A nanobody against an RPA family protein from Methanococcus voltae

The surface that this nanobody covers on its target, an RPA family protein from Methanococcus voltae, combines a helical stretch rich in isoleucine, part of a beta sheet, and a loop where a leucine lies among acidic residues. A phenylalanine at the end of the target chain borders the site. All structures and binding effects described here come from computation, and none has been measured at the bench.

Target sequence: MALTRSVGIRLPISEIRNGTYIETSGQWESNYIESEKYGKITRVVLYGIISSKYTNLVKEFSAYTIDDLTEEVRVVGFKGMSKIMNEFEKDDIVLIIGKVKKDKENEIYISPEIIKNVSIDNMILNTIENF

Starting nanobody sequence: QVQLVESGGGLVQAGGSLRLSCTASGYILTIYLMAWYRQAPGKERELVAAIRLRGVKVYADSVKGRFTISRDNTKNTVSLQMDSLKPEDTAVYYCNAVIQLRGEPGLQQFWGQGTQVTVSS

Computed backbone of the complex, before any changes:
């Protein structure tokens, strides 16, 4: 059975941070962030500067903090995605497509699906357009 | 209205140093980013360095280790210390800022008029 893919929403990181994370009870209902401006947010398209990078080789995960001038959010990847994330460096400017998640500490993070280099000008334009 | 005024450009011998300064004035609520770009004759304008509100800095690969960007938020001033200058650094340097104006809901990008930096051999 193929699941319908949700559309990624291009938005500033501040809207992720200011929204309310909602846990759903159904096994095929995704958790989401409720935003007054954007509605229900499950998948996002973010532009940002990698402001910190952490890699745990033993647990096979990597984490970034990315910053789009409005706010910061963590991006966490495991196994194969961790290997992809390790190819990027602090201060790189990236486009990230991924799903919103919440960790056990109730902190929002992004589970990335796509990571690509972009220019600082692309990031600035995206932030201005969506502010 | 916002004005970005650059200063500190000039002629310097290779290996020398210059310090550029740019001050933003006007009805400013928040400056989210200040940056230096440069444009050499016949080339596209390129980022040199940027500094965001919380102090995170970005540098072009060609200037890392030689240039230092810094910001004084109380004076809305960004500076670029340029050391170990090379002839390839010759360009017009432009100040850029991403600003939210008082009474305006969005962000806007503003540019200075530019200051010439010439590095002779």
């Amino acid at each position: 059975m193929a699941l319908t893919r949700s559309v990624g929403i291009r938005l500033p990181i501040s809207e992720i941070r200011n929204g309310t994370y909602i846990e759903t009870s159904g096994q095929w209902e995704s958790n989401y962030i409720e935003s007054e401006k954007y509605g229900k947010i499950t998948r996002v398209v973010l532009y940002g500067i990698i402001s910190s990078k952490y890699t745990n080789l033993v647990k096979e995960f990597s984490a970034y903090t990315i910053d789009d001038l409005t706010e910061e959010v963590r991006v966490v990847g495991f196994k194969g995605m961790s290997k992809i994330m390790n190819e990027f460096e602090k201060d790189d400017i990236v486009l990230i497509i991924g799903k919103v998640k919440k960790d056990k500490e109730n902190e929002i993070y992004i589970s990335p699906e796509i990571i690509k280099n972009v220019s600082i000008d692309n990031m600035i334009l995206n932030t201005i357009e969506n502010f | 209205q916002v004005q970005l005024v650059e200063s500190g450009g000039g002629l310097v011998q290779a290996g020398g140093s210059l310090r550029l300064s740019c001050t933003a004035s006007g009805y400013i609520l928040t400056i989210y980013l200040m940056a230096w770009y440069r444009q050499a004759p016949g080339k596209e304008r390129e980022l040199v360095a940027a500094i965001r509100l919380r102090g995170v800095k970005v540098y072009a690969d060609s200037v890392k280790g030689r240039f230092t960007i810094s910001r004084d938020n109380t004076k809305n001033t960004v500076s670029l210390q340029m050391d170990s200058l090379k002839p390839e650094d010759t360009a017009v340097y432009y100040c850029n800022a991403v600003i939210q104006l008082r009474g305006e809901p969005g962000l806007q990008q503003f540019w200075g008029q530019g200051t010439q930096v010439t590095v002779s051999s």

Residues are numbered sequentially along each chain, without an antibody numbering scheme. In the starting model, the binder's Tyr32 and Leu33 in CDR1 sit against target Leu69, while framework residues Tyr37 and Leu47 meet target Asp121 and Ile120. CDR2 lies across the sheet and the acidic residues, and CDR3 reaches target Ile124, Ile128 and Phe131. Every mutation is in the binder. Each mutant is made from, and compared with, the best design so far, called the reference.

Mutant 1. Two changes are made to the binder: tryptophan in place of Ala50 in CDR2, and threonine in place of Pro105 in CDR3. The predicted outcome for binding is a decline. Ala50 only grazes target Ile120, whereas the tryptophan lies against target Ile49, Ile120 and Met123. Position 105 stays at the fringe of target Phe131, and the binder's Leu107 picks up target Ile128. The added hydrophobic contacts do not explain the decline. The large ring may crowd the interface, or CDR3 may miss the rigid proline, but the two effects cannot be separated here. Neither mutation is kept.

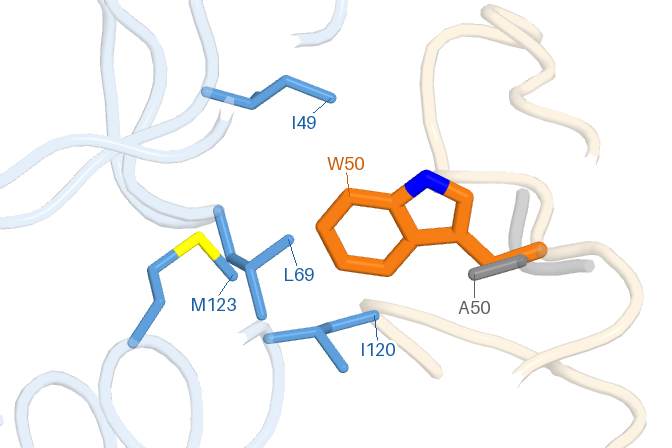
Tryptophan in place of Ala50 near target Ile49, Ile120 and Met123, with the old side chain in gray, the new one in orange and target residues in blue. Only one of the repeated predictions is pictured each time, with dashes for its possible hydrogen bonds; the description keeps to bonds found in a majority of the models.

Mutant 2. Consequence of phenylalanine in place of Leu33 in CDR1: greatly weakened binding, as predicted. Leu33 spans target Leu69 and Ile124, linking the loop to the helix. With phenylalanine, the complex cannot be modelled reliably, so there are no new contacts to interpret. Both side chains are hydrophobic, which suggests a problem of shape: a broad, rigid ring may not fit the space that the leucine fills. Leu33 stays.

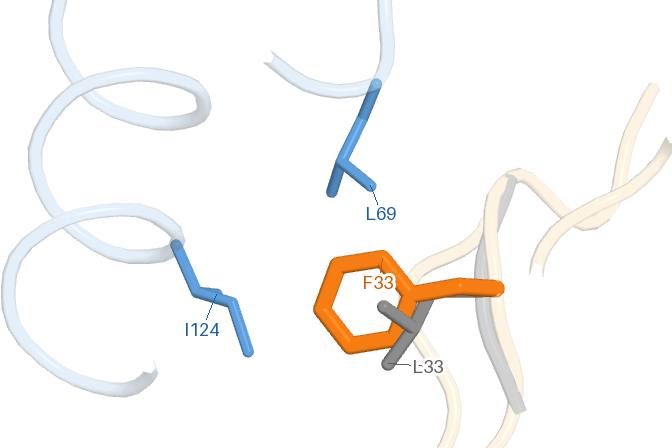
Phenylalanine in place of Leu33, overlaid on the earlier design's pose beside target Leu69 and Ile124.

Mutant 3. With methionine in place of Gly106 in CDR3, the computed consequence for complex formation is a large loss. The glycine makes only marginal contact with target Phe131, and the mutant has no dependable placement on the target. Glycine can adopt backbone angles that other residues disfavor, so it may be needed to shape the loop, or there may simply be no room for a long side chain. The reference is unchanged.

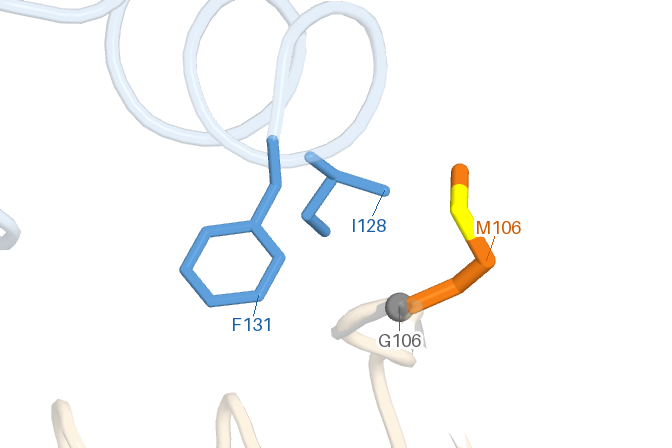
Methionine in place of Gly106, with target Ile128 and Phe131.

Mutant 4. A change is made to CDR2: phenylalanine in place of Arg54. The predicted outcome for binding is essentially no change. In this reference the arginine only brushes target Asp67 and Glu72, and the phenylalanine forms no lasting contact. A positive charge looks well suited to these acidic neighbors, but one so loosely engaged probably contributes little. Arg54 is retained.

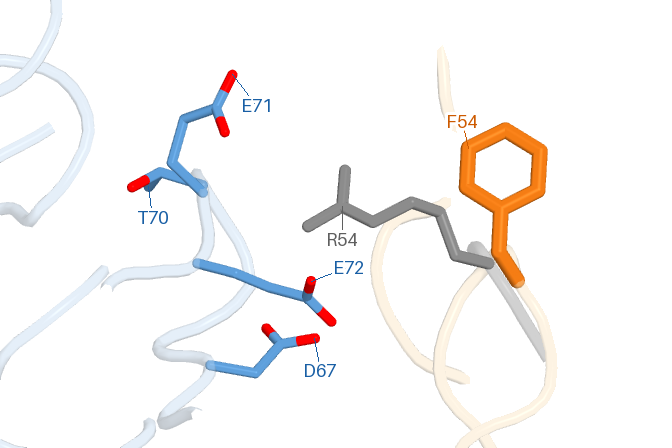
Phenylalanine in place of Arg54, with target Asp67, Thr70, Glu71 and Glu72.

Mutant 5. Consequence of phenylalanine in place of both Tyr32 in CDR1 and Leu107 in CDR3: much weaker predicted binding. In the reference, Tyr32 rests against target Leu69 and Phe131, and Leu107 also meets Phe131. The double mutant yields no trustworthy model of the complex. One mutation removes a hydroxyl group and the other adds a ring, both beside the same target phenylalanine, and this mutant cannot show which is responsible. Both are dropped.

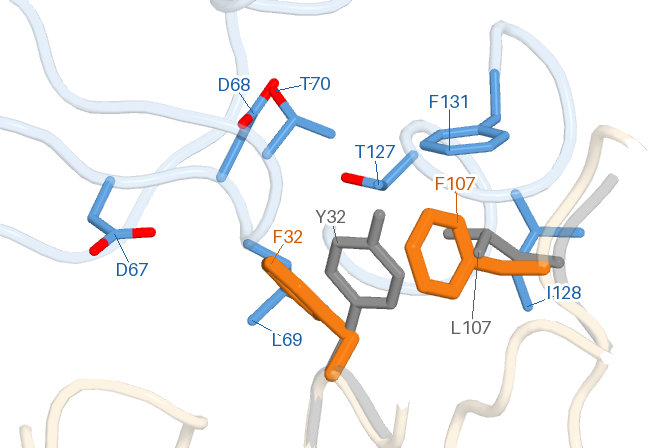
Phenylalanine in place of Tyr32 and Leu107, overlaid on the earlier design's pose near target Leu69, Thr70, Ile128 and Phe131.

Mutant 6. With arginine in place of Leu29 in CDR1 and alanine in place of Val56 in CDR2, the computed consequence for complex formation is a gain. Neither leucine nor arginine at position 29 holds a contact with the target, and the alanine gives up the valine's contact with target Ser51. The contacts therefore offer no explanation. A smaller residue might let CDR2 settle more easily, or an extra positive charge might suit this acidic site from a distance, but neither mutation is tested alone. Both are carried into the new reference.

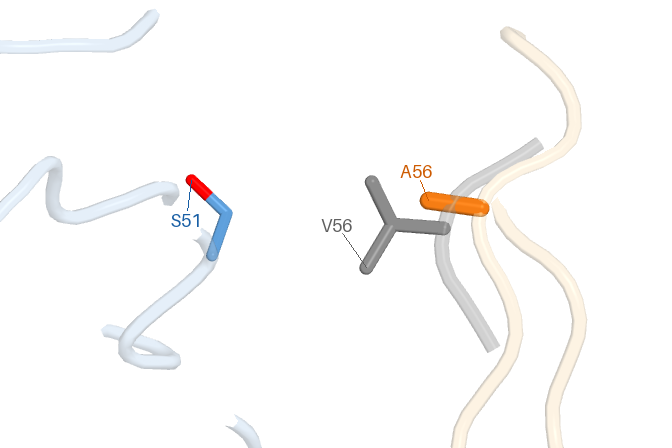
Alanine in place of Val56, with target Ser51.

Mutant 7. A change is made to CDR3: tyrosine in place of Leu107. The predicted outcome for binding is a steep decline. The leucine lies against target Phe131, and with tyrosine the nanobody no longer finds a reliable position on the target. A bulky ring appears to fit poorly here. That makes Phe107 a plausible contributor to the result of mutant 5, although it does not clear Phe32. Leu107 stays.

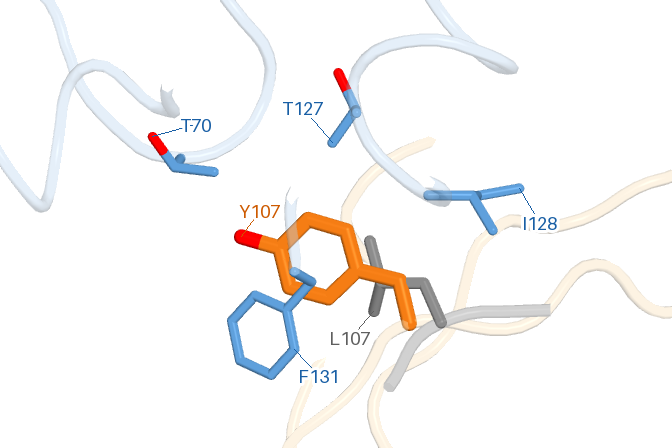
Tyrosine in place of Leu107, with target Thr70, Thr127, Ile128 and Phe131.

Mutant 8. Consequence of threonine in place of Arg52 in CDR2: greatly strengthened binding in the prediction. The arginine forms a salt bridge with target Asp67 and lies along target Ile49 and Leu69. Threonine replaces the salt bridge with a hydrogen bond to Asp67 and keeps the contact with Leu69. Meanwhile the binder's Arg54 engages the acidic loop, hydrogen bonding to the backbone of target Thr70 and lying against Glu71 and Glu72. A likely reading is that the short polar side chain satisfies the aspartate while letting the rest of CDR2 fit more closely. A salt bridge is thus not automatically the better choice. This mutant becomes the reference.

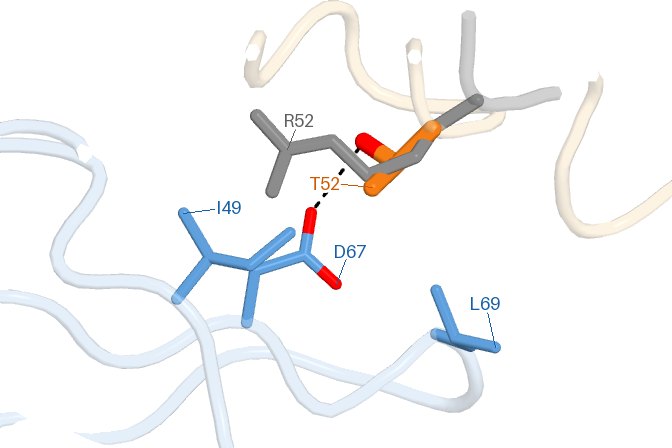
Threonine in place of Arg52, with target Ile49, Asp67 and Leu69.

Mutant 9. With threonine in place of Val58 in CDR2, the computed consequence for complex formation is a gain. The valine sits against Ile49 and Ile93 on the target's sheet. Threonine has nearly the same shape and keeps those contacts, and it adds a hydrogen bond to the backbone of target Asp91. The benefit probably comes from gaining a polar partner at no cost in packing. Thr58 joins the reference.

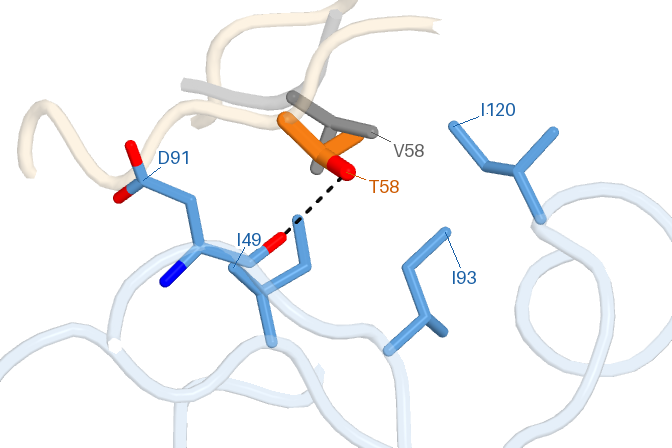
Threonine in place of Val58, with target Ile49, Asp91, Ile93 and Ile120.

Mutant 10. A change is made to CDR3: glycine in place of Pro105. The predicted outcome for binding is no appreciable change. Either residue merely skims target Phe131. Since a very flexible residue can stand in for a very rigid one, the proline seems dispensable. This casts some suspicion on Trp50 in mutant 1, although threonine and glycine need not behave alike. The reference keeps Pro105.

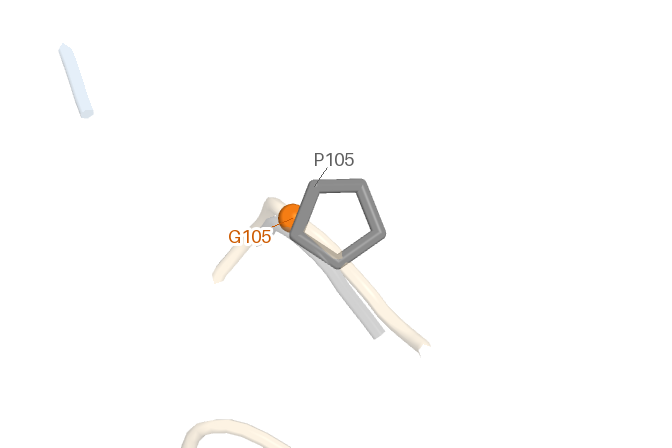
Glycine in place of Pro105, with no target residue near enough to be drawn.

Mutant 11. Consequence of histidine in place of Arg54 in CDR2, together with leucine in place of Gln109 in CDR3: preserved binding, according to the model. Arg54 in this reference lies against target Glu71 and Glu72 and forms a salt bridge with Glu71. Histidine loses that bridge but still touches both glutamates and hydrogen bonds to target Asp67. Leu109 extends the glutamine's contact with target Ile124 to Ile128. Elsewhere, the binder's Tyr32 gains target Thr70 and its Val98 gains target Leu69. These additions bring no net benefit, and neither mutation is adopted.

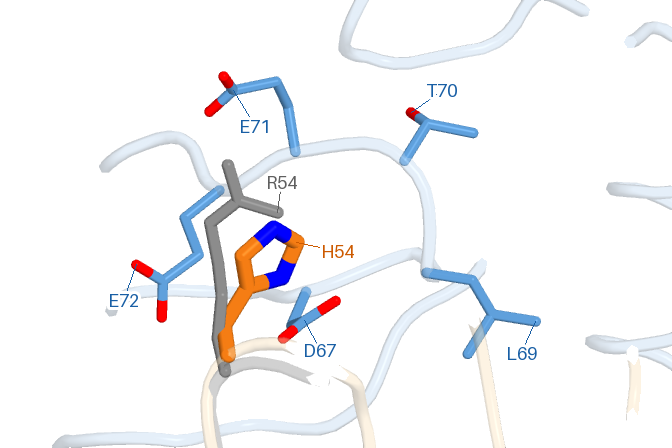
Histidine in place of Arg54, with target Asp67, Glu71 and Glu72.

Mutant 12. With leucine in place of Tyr59 in CDR2, the computed consequence for complex formation is no real difference. The tyrosine has only a glancing contact with target Asp91, and the leucine has no consistent one. The neighboring Thr58 also loses touch with target Ile49, at no evident cost. Position 59 appears peripheral, and the reference stands.

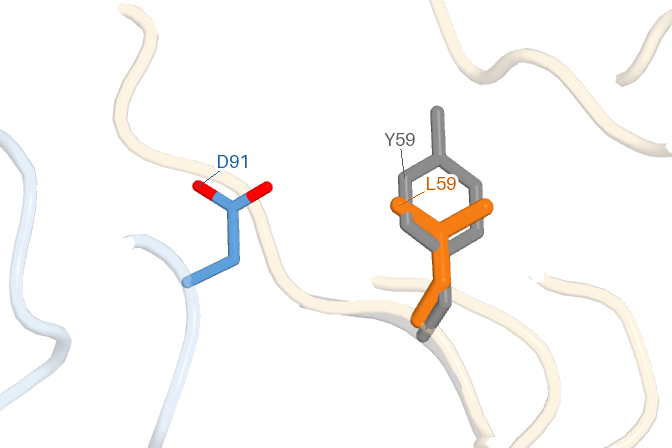
Leucine in place of Tyr59, with target Asp91.

Mutant 13. A change is made to CDR3: isoleucine in place of Leu107. The predicted outcome for binding is about the same as before. In the current reference the leucine rests against target Ile128 and Phe131. Isoleucine keeps both and also reaches target Thr127. The site seems to accept an aliphatic side chain of this size with either branching pattern. With no clear advantage to isoleucine, Leu107 stays.

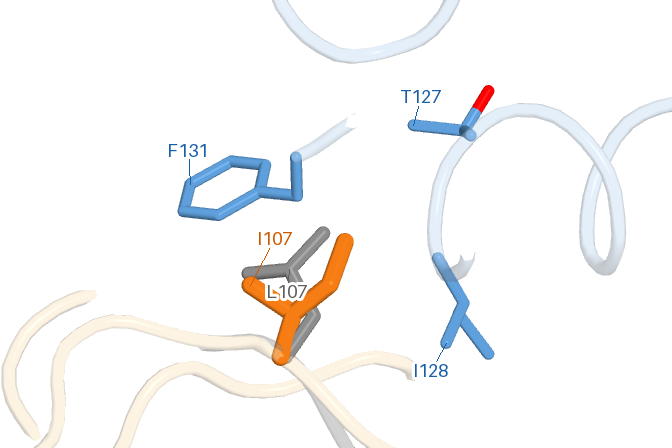
Isoleucine in place of Leu107, with target Thr127, Ile128 and Phe131.

Mutant 14. Consequence of leucine in place of Gln109 in CDR3, this time alone: predicted binding is preserved. The leucine again adds target Ile128 to the contact with Ile124, and the binder's Arg54 gains a hydrogen bond to the backbone of target Leu69. Leucine suits the hydrophobic helix chemically, yet the glutamine serves about as well. The result also suggests that His54 is roughly neutral in mutant 11. The mutation is not carried forward.

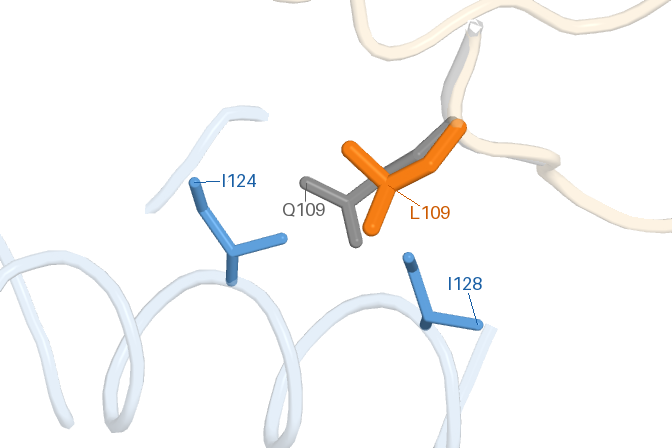
Leucine in place of Gln109, with target Ile124 and Ile128.

Mutant 15. With serine in place of Tyr32 in CDR1, the computed consequence for complex formation is little difference. The tyrosine ring covers target Leu69 and Phe131, while serine only just reaches Leu69. The binder's Arg54 moves its salt bridge from target Glu71 to Asp67 and hydrogen bonds to the backbone of Leu69. Either this rearrangement compensates, or the ring contributes less than its contacts imply. Tyr32 is retained.

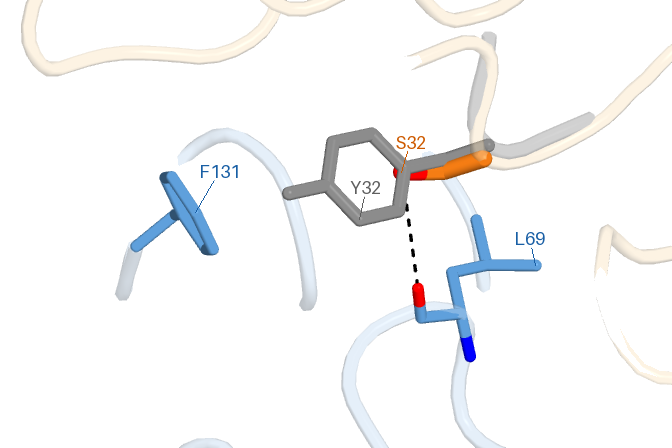
Serine in place of Tyr32, with target Leu69 and Phe131.

Mutant 16. A change from mutant 7 is made again, now on the current reference: tyrosine in place of Leu107. The predicted outcome for binding is a decline. This time the complex can be modelled. The tyrosine touches target Thr70, Thr127 and Phe131 but loses the leucine's contact with Ile128, and the binder's Tyr32 and Gln100 both lose Phe131. Arg54 gains a hydrogen bond to the backbone of target Leu69, which does not make up the difference. The ring seems to disrupt the cluster around Phe131, and the mutation is discarded.

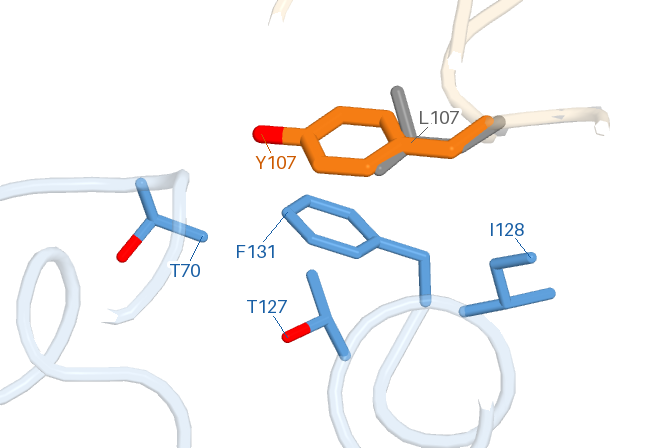
Tyrosine in place of Leu107, with target Thr70, Thr127, Ile128 and Phe131.

Mutant 17. Consequence of aspartate in place of Leu107 in CDR3: weakened binding in the model. Aspartate still touches target Phe131 but lets go of Ile128, and the binder's Gln100 also loses Phe131. A short, charged side chain is probably a poor match for this hydrophobic patch. Together with the tyrosine and isoleucine results, this suggests that both size and nonpolar character matter at position 107. The reference is unchanged.

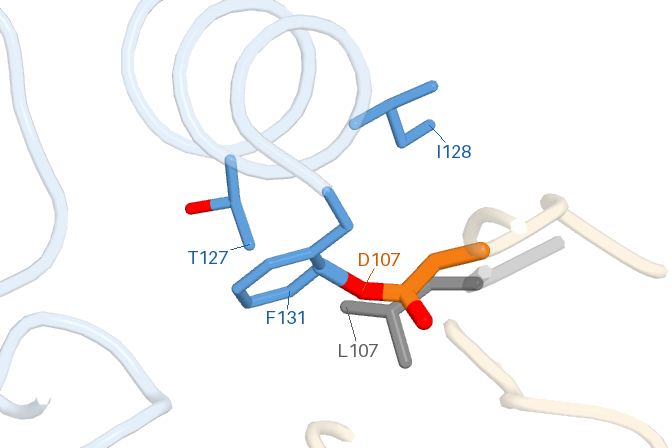
Aspartate in place of Leu107, with target Thr127, Ile128 and Phe131.

The best design overall is mutant 9, which carries Arg29, Thr52, Ala56 and Thr58. Its predicted binding is far better than that of the starting nanobody, and its interface is modelled with confidence. In this model, Ala56 lies against target Ile49, Ser51 and Asp67.

Final nanobody sequence: QVQLVESGGGLVQAGGSLRLSCTASGYIRTIYLMAWYRQAPGKERELVAAITLRGAKTYADSVKGRFTISRDNTKNTVSLQMDSLKPEDTAVYYCNAVIQLRGEPGLQQFWGQGTQVTVSS

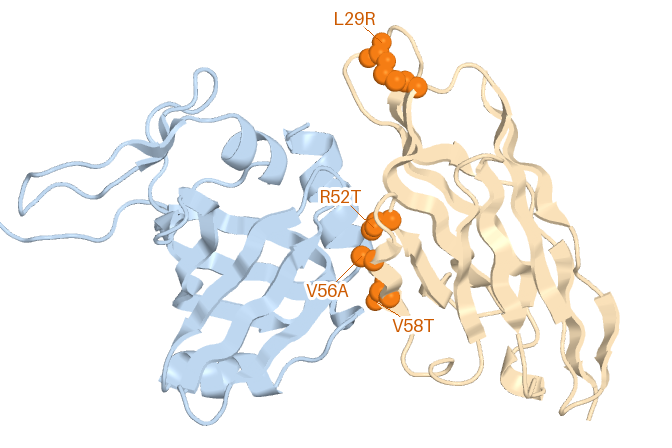
The whole final complex, with the target in pale blue, the binder in pale orange and the side chains that differ from the start as orange spheres.

Against this target, the predictions favor compact polar side chains where CDR2 meets the sheet: threonine at binder position 52 to hydrogen bond with target Asp67, and threonine at 58 to sit on target Ile49 and Ile93 while bonding to the backbone of Asp91. Arginine or histidine at 54 suits the acidic loop. Arg29 and Ala56 are favored as a pair, with their separate roles unknown.

On the hydrophobic side, the predictions favor leucine at binder position 33, between target Leu69 and Ile124, and leucine or isoleucine at 107, against target Ile128 and Phe131, with glycine kept at 106. The binder's Tyr37, Leu47, Val98 and Gln100 also contact the helix and chain end, but their requirements are untested. Positions 32, 59, 105 and 109 each tolerate a substitution with no predicted gain. The changes to avoid are phenylalanine at 33, methionine at 106, and tyrosine or aspartate at 107, while tryptophan at 50 and phenylalanine at 107 are suspect but never tested alone.